The surface this nanobody covers is mostly helical: two stretches of an MmcQ/YjbR family DNA-binding protein from Cytophagales, with hydrophobic side chains set among glutamates and lysines, and a loop near the C terminus alongside. Every structure and binding effect here is computed, and none is measured.

Target sequence: MSSLHDFKSLALSLDGAKEQIHHDKIAFTYRSKIFATLNEKESRSTLKFLPEEQGMLCKVHPTAIFPVPNKWGTYGWTHVLYQEIKPEILLELLKTAYLSVRPNYSFPEE

Starting nanobody: QVQLVESGGGLVQAGGSLRLSCAASGFPVSRYVMAWFRRAPGKEREFVAAIARNPAFTYYTDSVKGRFTISRDHAKNTVSLQMNSLRPEDTAVYYCARLGPSPDPESPSSYDYWGQGTRVTVSA

Predicted structure:
Amino acid sequence: MSSLHDFKSLALSLDGAKEQIHHDKIAFTYRSKIFATLNEKESRSTLKFLPEEQGMLCKVHPTAIFPVPNKWGTYGWTHVLYQEIKPEILLELLKTAYLSVRPNYSFPEE
Amino acid sequence: QVQLVESGGGLVQAGGSLRLSCAASGFPVSRYVMAWFRRAPGKEREFVAAIARNPAFTYYTDSVKGRFTISRDHAKNTVSLQMNSLRPEDTAVYYCARLGPSPDPESPSSYDYWGQGTRVTVSA
């Protein structure tokens, strides 16, 4: 299962991803566009997915991956309880969120 | 401009396999959620399978899960549906579709472009 360290490492492994700190949250950005945030106190992350993909992605782990329960959820923002997700799956979720802010990007081979 | 052309349908006996292909033109398949739907005689279109922009994430209707595999090929700009362990109830016209901006991938009304379909007949 994924640790806080695993989350940060995987998010920052994405090309051009940067960490930005706000009070009790951490934001991960590509060119100032946030694709993920991390609430360390609650061990919960929030990833930005396309609204049309959100439903499919929540089905991967319905209790650990679910929409934010307000209008931001309808825009694709999705809570991810990363401690309940394997690092391999977490990386693919982070890649998917990264594509929401960099839609034409192609990840390096395999 | 945007076109989706399905192929690979045919007649096959129960327990057999077929591979459907969807050739897309006018857009790259990797930038959209792509799906297969089917329409059995006398029925409405029903969702079969979808593949997200990240191909690690796929989704299947329960009746085909474990038997069908959706995939895509960037270089050929195609989406495929490998259908194994076919049953007579899989008999249908199969359609390739591209998801529009709507959030419900199982609803046909969420798809903005459709192919003309390829017929699959599974005999007992």

Numbering is sequential along each chain, with no antibody scheme. At the start, CDR2 makes most of the contacts. Its Arg53 forms a salt bridge with target Glu53, its Asn54 hydrogen-bonds to target Glu92 and Thr96, and its Phe57 lies against target Leu57, Val60, Glu92 and Leu93.

If you put isoleucine in place of Val33, in CDR1, predicted binding goes up. The valine touches only target Glu53, whereas isoleucine also reaches Glu52 and Met56. The extra carbon probably fills space against the helix while preserving the branched shape. This variant becomes the current lead.

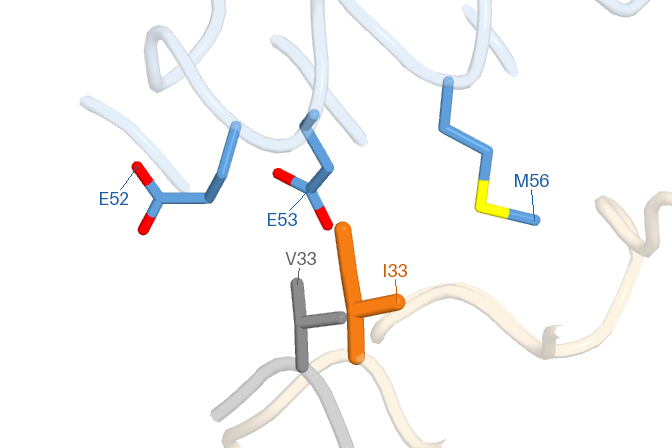
Isoleucine (orange) in place of Val33 (gray), with target Glu52, Glu53 and Met56 in blue. In every panel, a dashed line is a polar contact in that particular model; the discussion ignores those that don't recur across predictions.

With leucine in place of Asn54, in CDR2, the modelled interface is about as good as the current lead's. The hydrogen bonds to target Glu92 and Thr96 give way to packing against Lys95, Thr96, Leu99 and Phe107. Nonpolar contact seems to make up for the lost bonds here, with nothing to spare, and Asn54 stays.

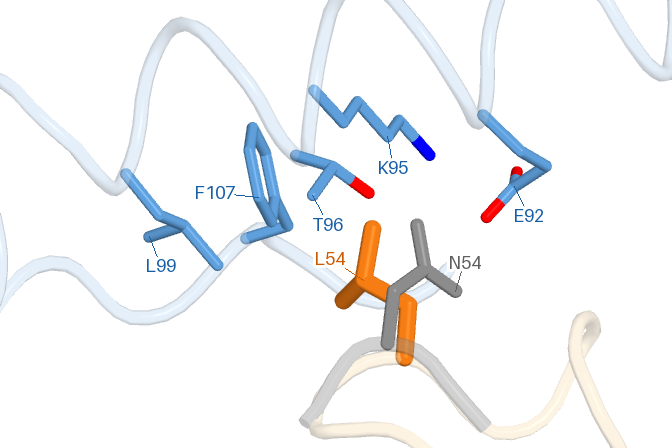
Leucine in place of Asn54, with target Glu92, Lys95, Thr96, Leu99 and Phe107.

Binding with arginine in place of Pro101, in CDR3, is predicted to be stronger. Either residue only grazes target Glu52, so direct contact does not explain the gain. Elsewhere, binder Asn54 and Pro55 now meet target Phe107, and binder Phe57 meets target Ile89. A positive charge near the glutamates may help, as may a freer backbone. Arg101 joins Ile33 in the current lead.

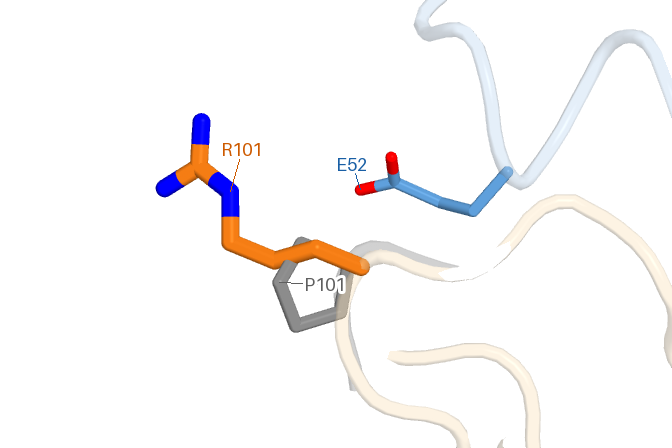
Arginine in place of Pro101, with target Glu52.

Given isoleucine in place of Asn54, the nanobody is expected to bind far worse. Isoleucine lies against target Glu92, Lys95, Thr96, Leu99 and Phe107, but the hydrogen bonds disappear and binder Pro55 leaves Phe107. Since leucine gives up the same bonds more cheaply, branching next to the backbone may be an added problem. The mutation is dropped.

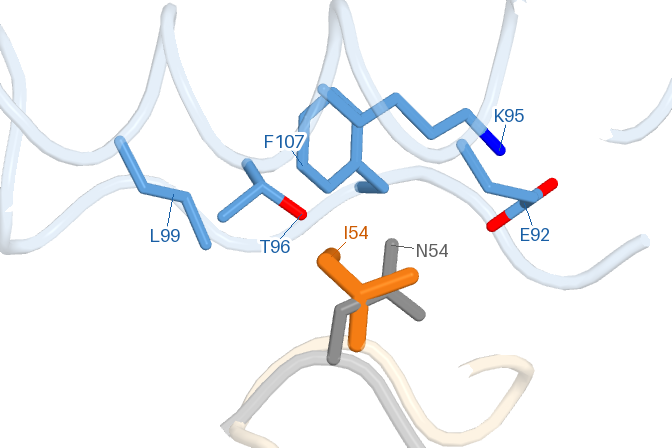
Isoleucine in place of Asn54, with target Glu92, Lys95, Thr96, Leu99 and Phe107.

According to the prediction, the variant with isoleucine in place of Tyr59, in CDR2, binds much like the current lead. Both side chains rest on target Met56 and Lys59, which suggests that this contact needs neither the ring nor its hydroxyl. The lead is unchanged.

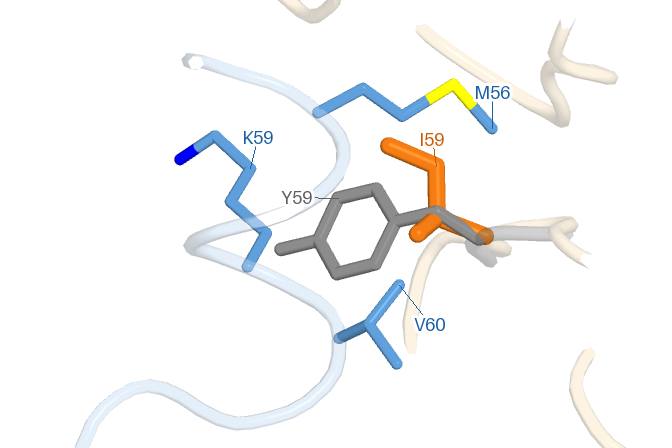
Isoleucine in place of Tyr59, with target Met56, Lys59 and Val60.

If you combine serine in place of Ala50 with glutamate in place of Asn54, both in CDR2, predicted binding falls steeply. In the lead, Ala50 touches target Met56 and Asn54 bonds to target Glu92 and Thr96; the mutant cannot be placed reliably on the target. Repulsion from Glu92 is plausible, as is a poor fit for a hydroxyl beside Met56, but this round cannot separate the two. Neither is kept.

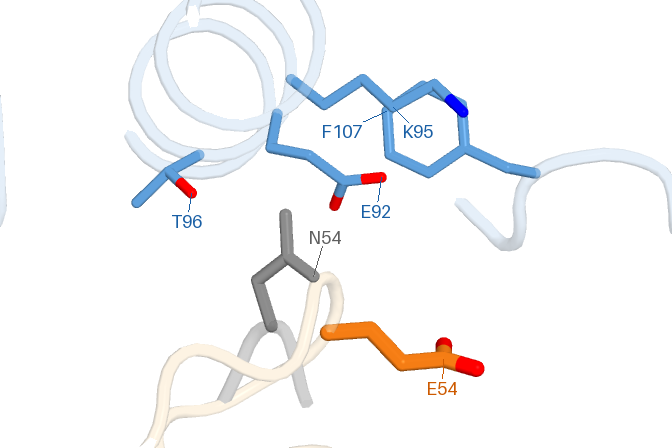
Glutamate in place of Asn54, with target Glu92, Lys95, Thr96 and Phe107.

For isoleucine in place of Asp104, in CDR3, the computed interface is poorer than the current lead's. The aspartate just brushes target Lys59, and isoleucine finds no lasting contact. Even a loosely placed negative charge may be useful near that lysine, whereas a hydrophobic side chain gains nothing there. Asp104 stays.

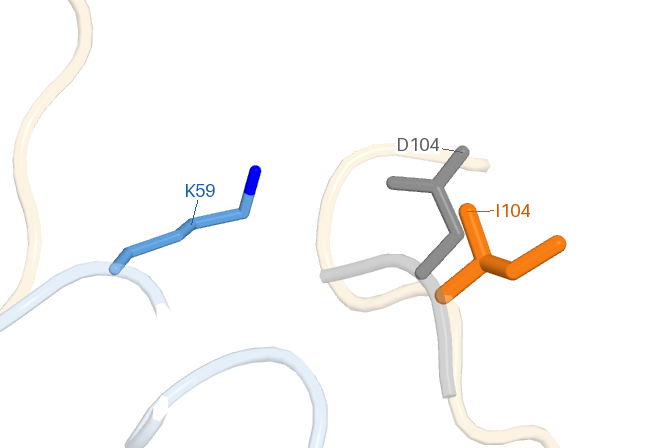
Isoleucine in place of Asp104, with target Lys59.

Predicted binding with glutamate in place of Pro103, also in CDR3, is weaker. The proline skims target Pro51, Glu52, Gly55 and Met56, and glutamate retains only the light touch on Gly55. The loop probably loses some rigidity while bringing an acid close to target Glu52. The proline is retained.

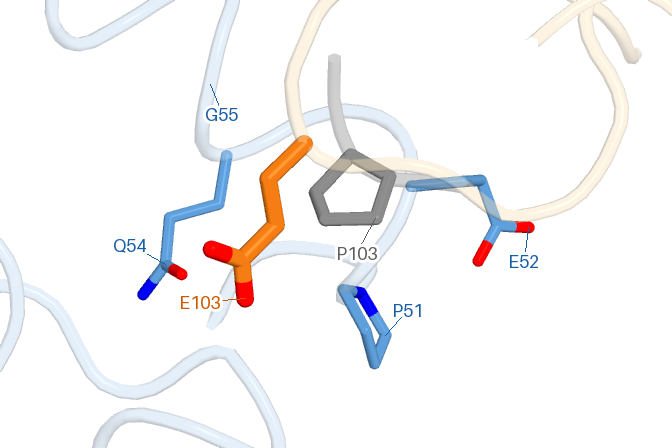
Glutamate in place of binder Pro103, with target Pro51, Glu52, Gln54 and Gly55.

With lysine in place of Ala52 in CDR2 and asparagine in place of Ser102 in CDR3, the nanobody is expected to bind much worse. In the lead, Ala52 sits against target Met56 and Ser102 lies at the fringe of target Glu52. The double mutant has no trustworthy docked arrangement. A long, charged lysine may not fit where a methyl group did, though the asparagine could share the blame. Both are discarded.

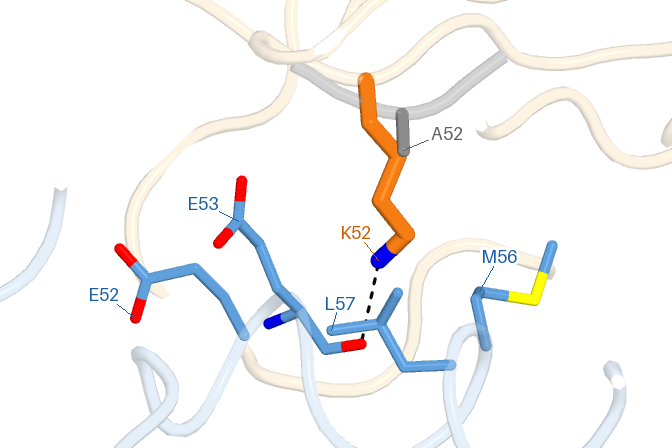
Lysine in place of Ala52, with target Glu52, Glu53, Met56 and Leu57.

The prediction has tyrosine in place of binder Leu99, in CDR3, binding worse than the current lead. Either side chain contacts target Glu52, but with tyrosine, binder Pro105 comes away from target Met56 and Lys59. The larger ring may displace the rest of the loop, and leucine stays.

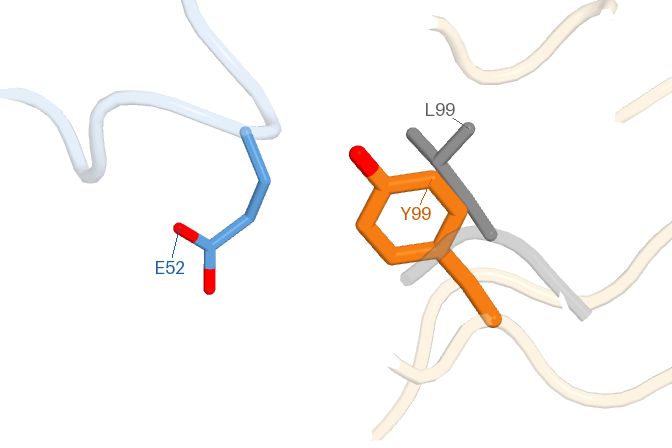
Tyrosine in place of binder Leu99, with target Glu52.

If you put methionine in place of Pro55, in CDR2, predicted binding stays about where it is. Proline leans on target Phe107, while methionine has no settled partner. Binder Arg53 also loses target Leu50 and Leu99, and binder Asn54 loses its bond to Thr96. The contacts do not explain why this costs so little. The lead keeps its proline.

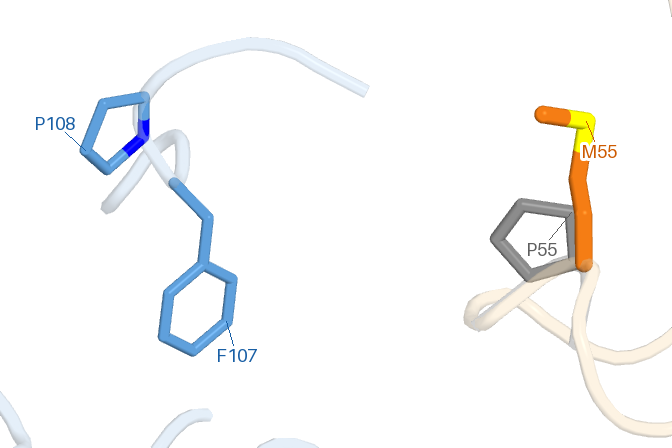
Methionine in place of Pro55, with target Phe107 and Pro108.

Leucine in place of Asn54 comes up again, now alongside Arg101, and the modelled interface is worse than the current lead's. As before, leucine trades the hydrogen bonds for contact with target Lys95, Thr96, Leu99 and Phe107. This lead, however, already reaches Phe107 through Asn54 and Pro55, and the Pro55 contact is lost. Leucine may therefore have less to offer in this background, and it is not kept.

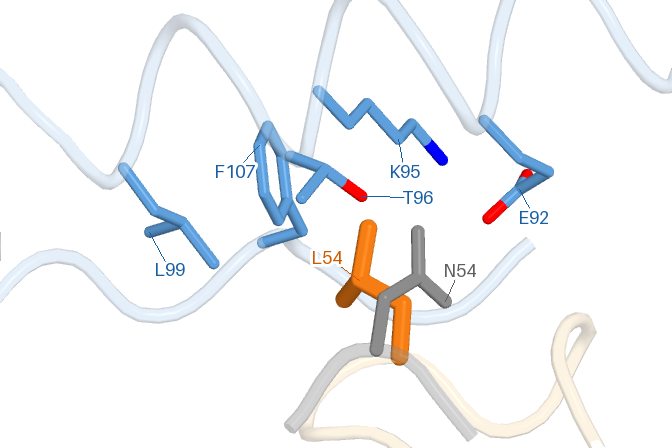
Leucine in place of Asn54, with target Glu92, Lys95, Thr96, Leu99 and Phe107.

Binding with tryptophan in place of Phe57, in CDR2, is computed to be weaker. The indole keeps target Leu57, Ile89, Glu92 and Leu93, adds Val60 and hydrogen-bonds to Thr96. Yet binder Ala50 and Ala52 lose target Met56, and binder Arg53 no longer packs against target Glu53. The bigger ring seems to gain its contacts at its neighbours' expense. Phe57 remains.

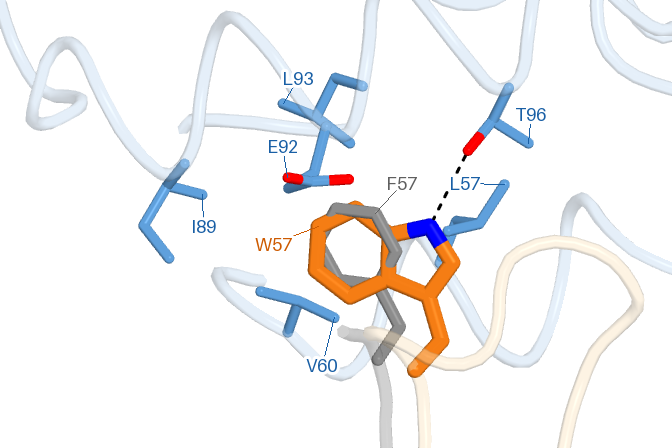
Tryptophan in place of Phe57, with target Leu57, Val60, Ile89, Glu92, Leu93 and Thr96.

With alanine in place of Asn54, the nanobody is expected to bind far worse. The methyl group touches only target Glu92, and the hydrogen bonds are gone. Binder Arg53, Pro55 and Ala56 also lose target Leu50, Phe107 and Glu92, respectively. Alanine presumably offers neither the polar anchoring of asparagine nor the compensating bulk of leucine, and the lead stands.

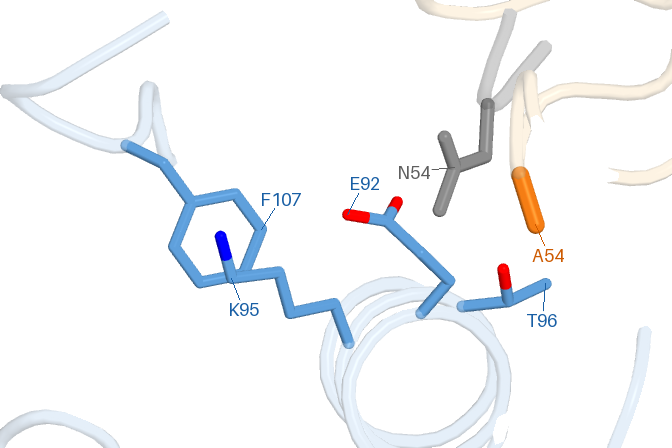
Alanine in place of Asn54, with target Glu92, Lys95, Thr96 and Phe107.

According to the prediction, phenylalanine in place of Gly100, in CDR3, makes little difference to binding. Glycine only just reaches target Glu52, and the ring makes no consistent contact, while binder Pro105 slips off target Met56. The added bulk probably points away from the interface. It is not carried forward.

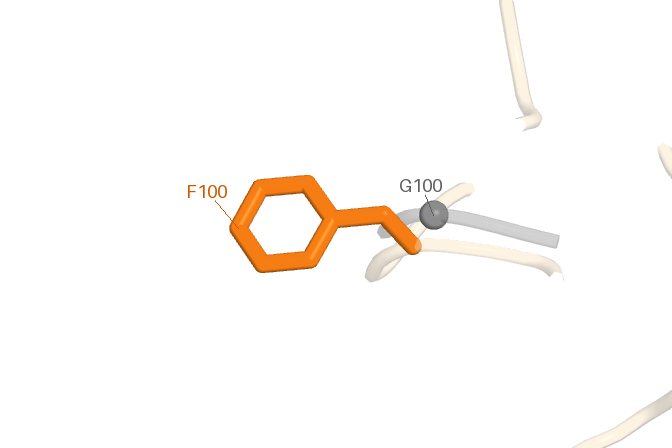
Phenylalanine in place of Gly100, with no target residue near enough to draw.

If you put phenylalanine in place of Tyr59 in CDR2, together with phenylalanine in place of Pro105 in CDR3, predicted binding goes up. Phe59 keeps target Met56 but gives up Lys59, and Phe105 covers both, as the proline did. Binder Ala50 and Ala52 lose Met56, while binder Arg31 gains a hydrogen bond to target Asn104 and binder Arg53 a backbone hydrogen bond with target Glu53. Aromatic rings generally suit methionine and the aliphatic stem of lysine, which may account for the gain, but neither mutation can be credited alone. Both are kept.

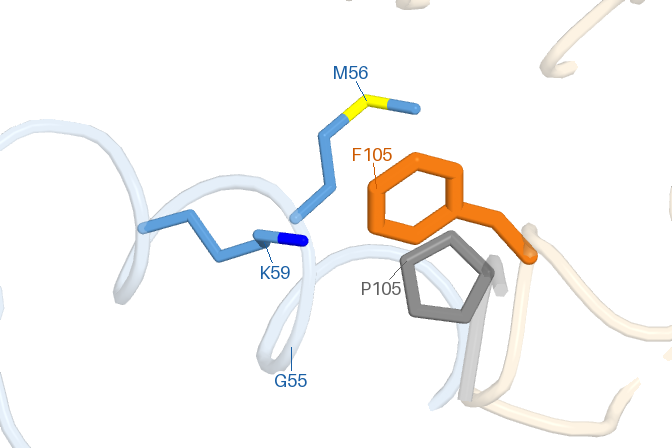
Phenylalanine in place of Pro105, with target Gly55, Met56 and Lys59.

The best design overall thus carries Ile33, Phe59, Arg101 and Phe105. It is predicted to bind far better than the starting nanobody, and its interface is modelled with confidence.

Final nanobody: QVQLVESGGGLVQAGGSLRLSCAASGFPVSRYIMAWFRRAPGKEREFVAAIARNPAFTFYTDSVKGRFTISRDHAKNTVSLQMNSLRPEDTAVYYCARLGRSPDFESPSSYDYWGQGTRVTVSA

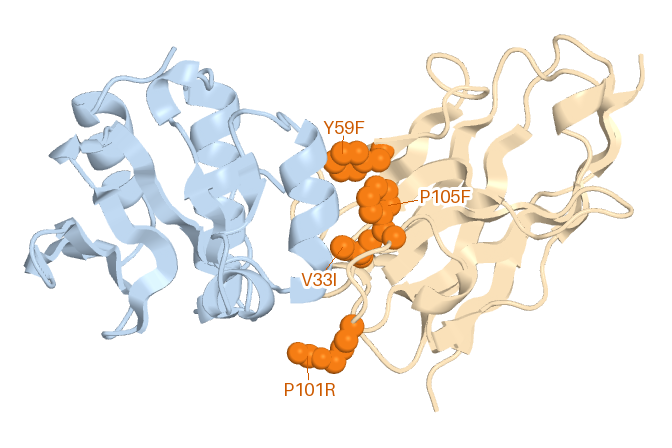
The whole final complex, with the target pale blue, the nanobody pale orange and the side chains that differ from the start as orange spheres.

What the predictions favor against this target is a largely intact CDR2 with well-fitted hydrophobic side chains around it. Binder Arg53 pairs with target Glu53, although no round tests it. Position 54 does best with asparagine, whose small, neutral amide bonds to target Glu92 and Thr96; leucine at best breaks even, and isoleucine and alanine are very costly. At position 57, phenylalanine suits the patch around target Leu57, Val60 and Leu93 better than tryptophan does.

Around target Met56, the models favor isoleucine at binder position 33 and the pair of phenylalanines at 59 and 105. They also appear to favor complementary charge in CDR3: Arg101 near target Glu52, and Asp104 and Glu106 toward target Lys59, with which Glu106 forms a salt bridge in the final model.

The predictions argue against an acid at binder position 103, a hydrophobic replacement for Asp104 and a bulkier ring at 99. They also cast doubt on charged side chains at binder positions 52 and 54, though those appear only in double mutants. Extra bulk deserves caution throughout, since a side chain can touch more of this target and still leave predicted binding weaker.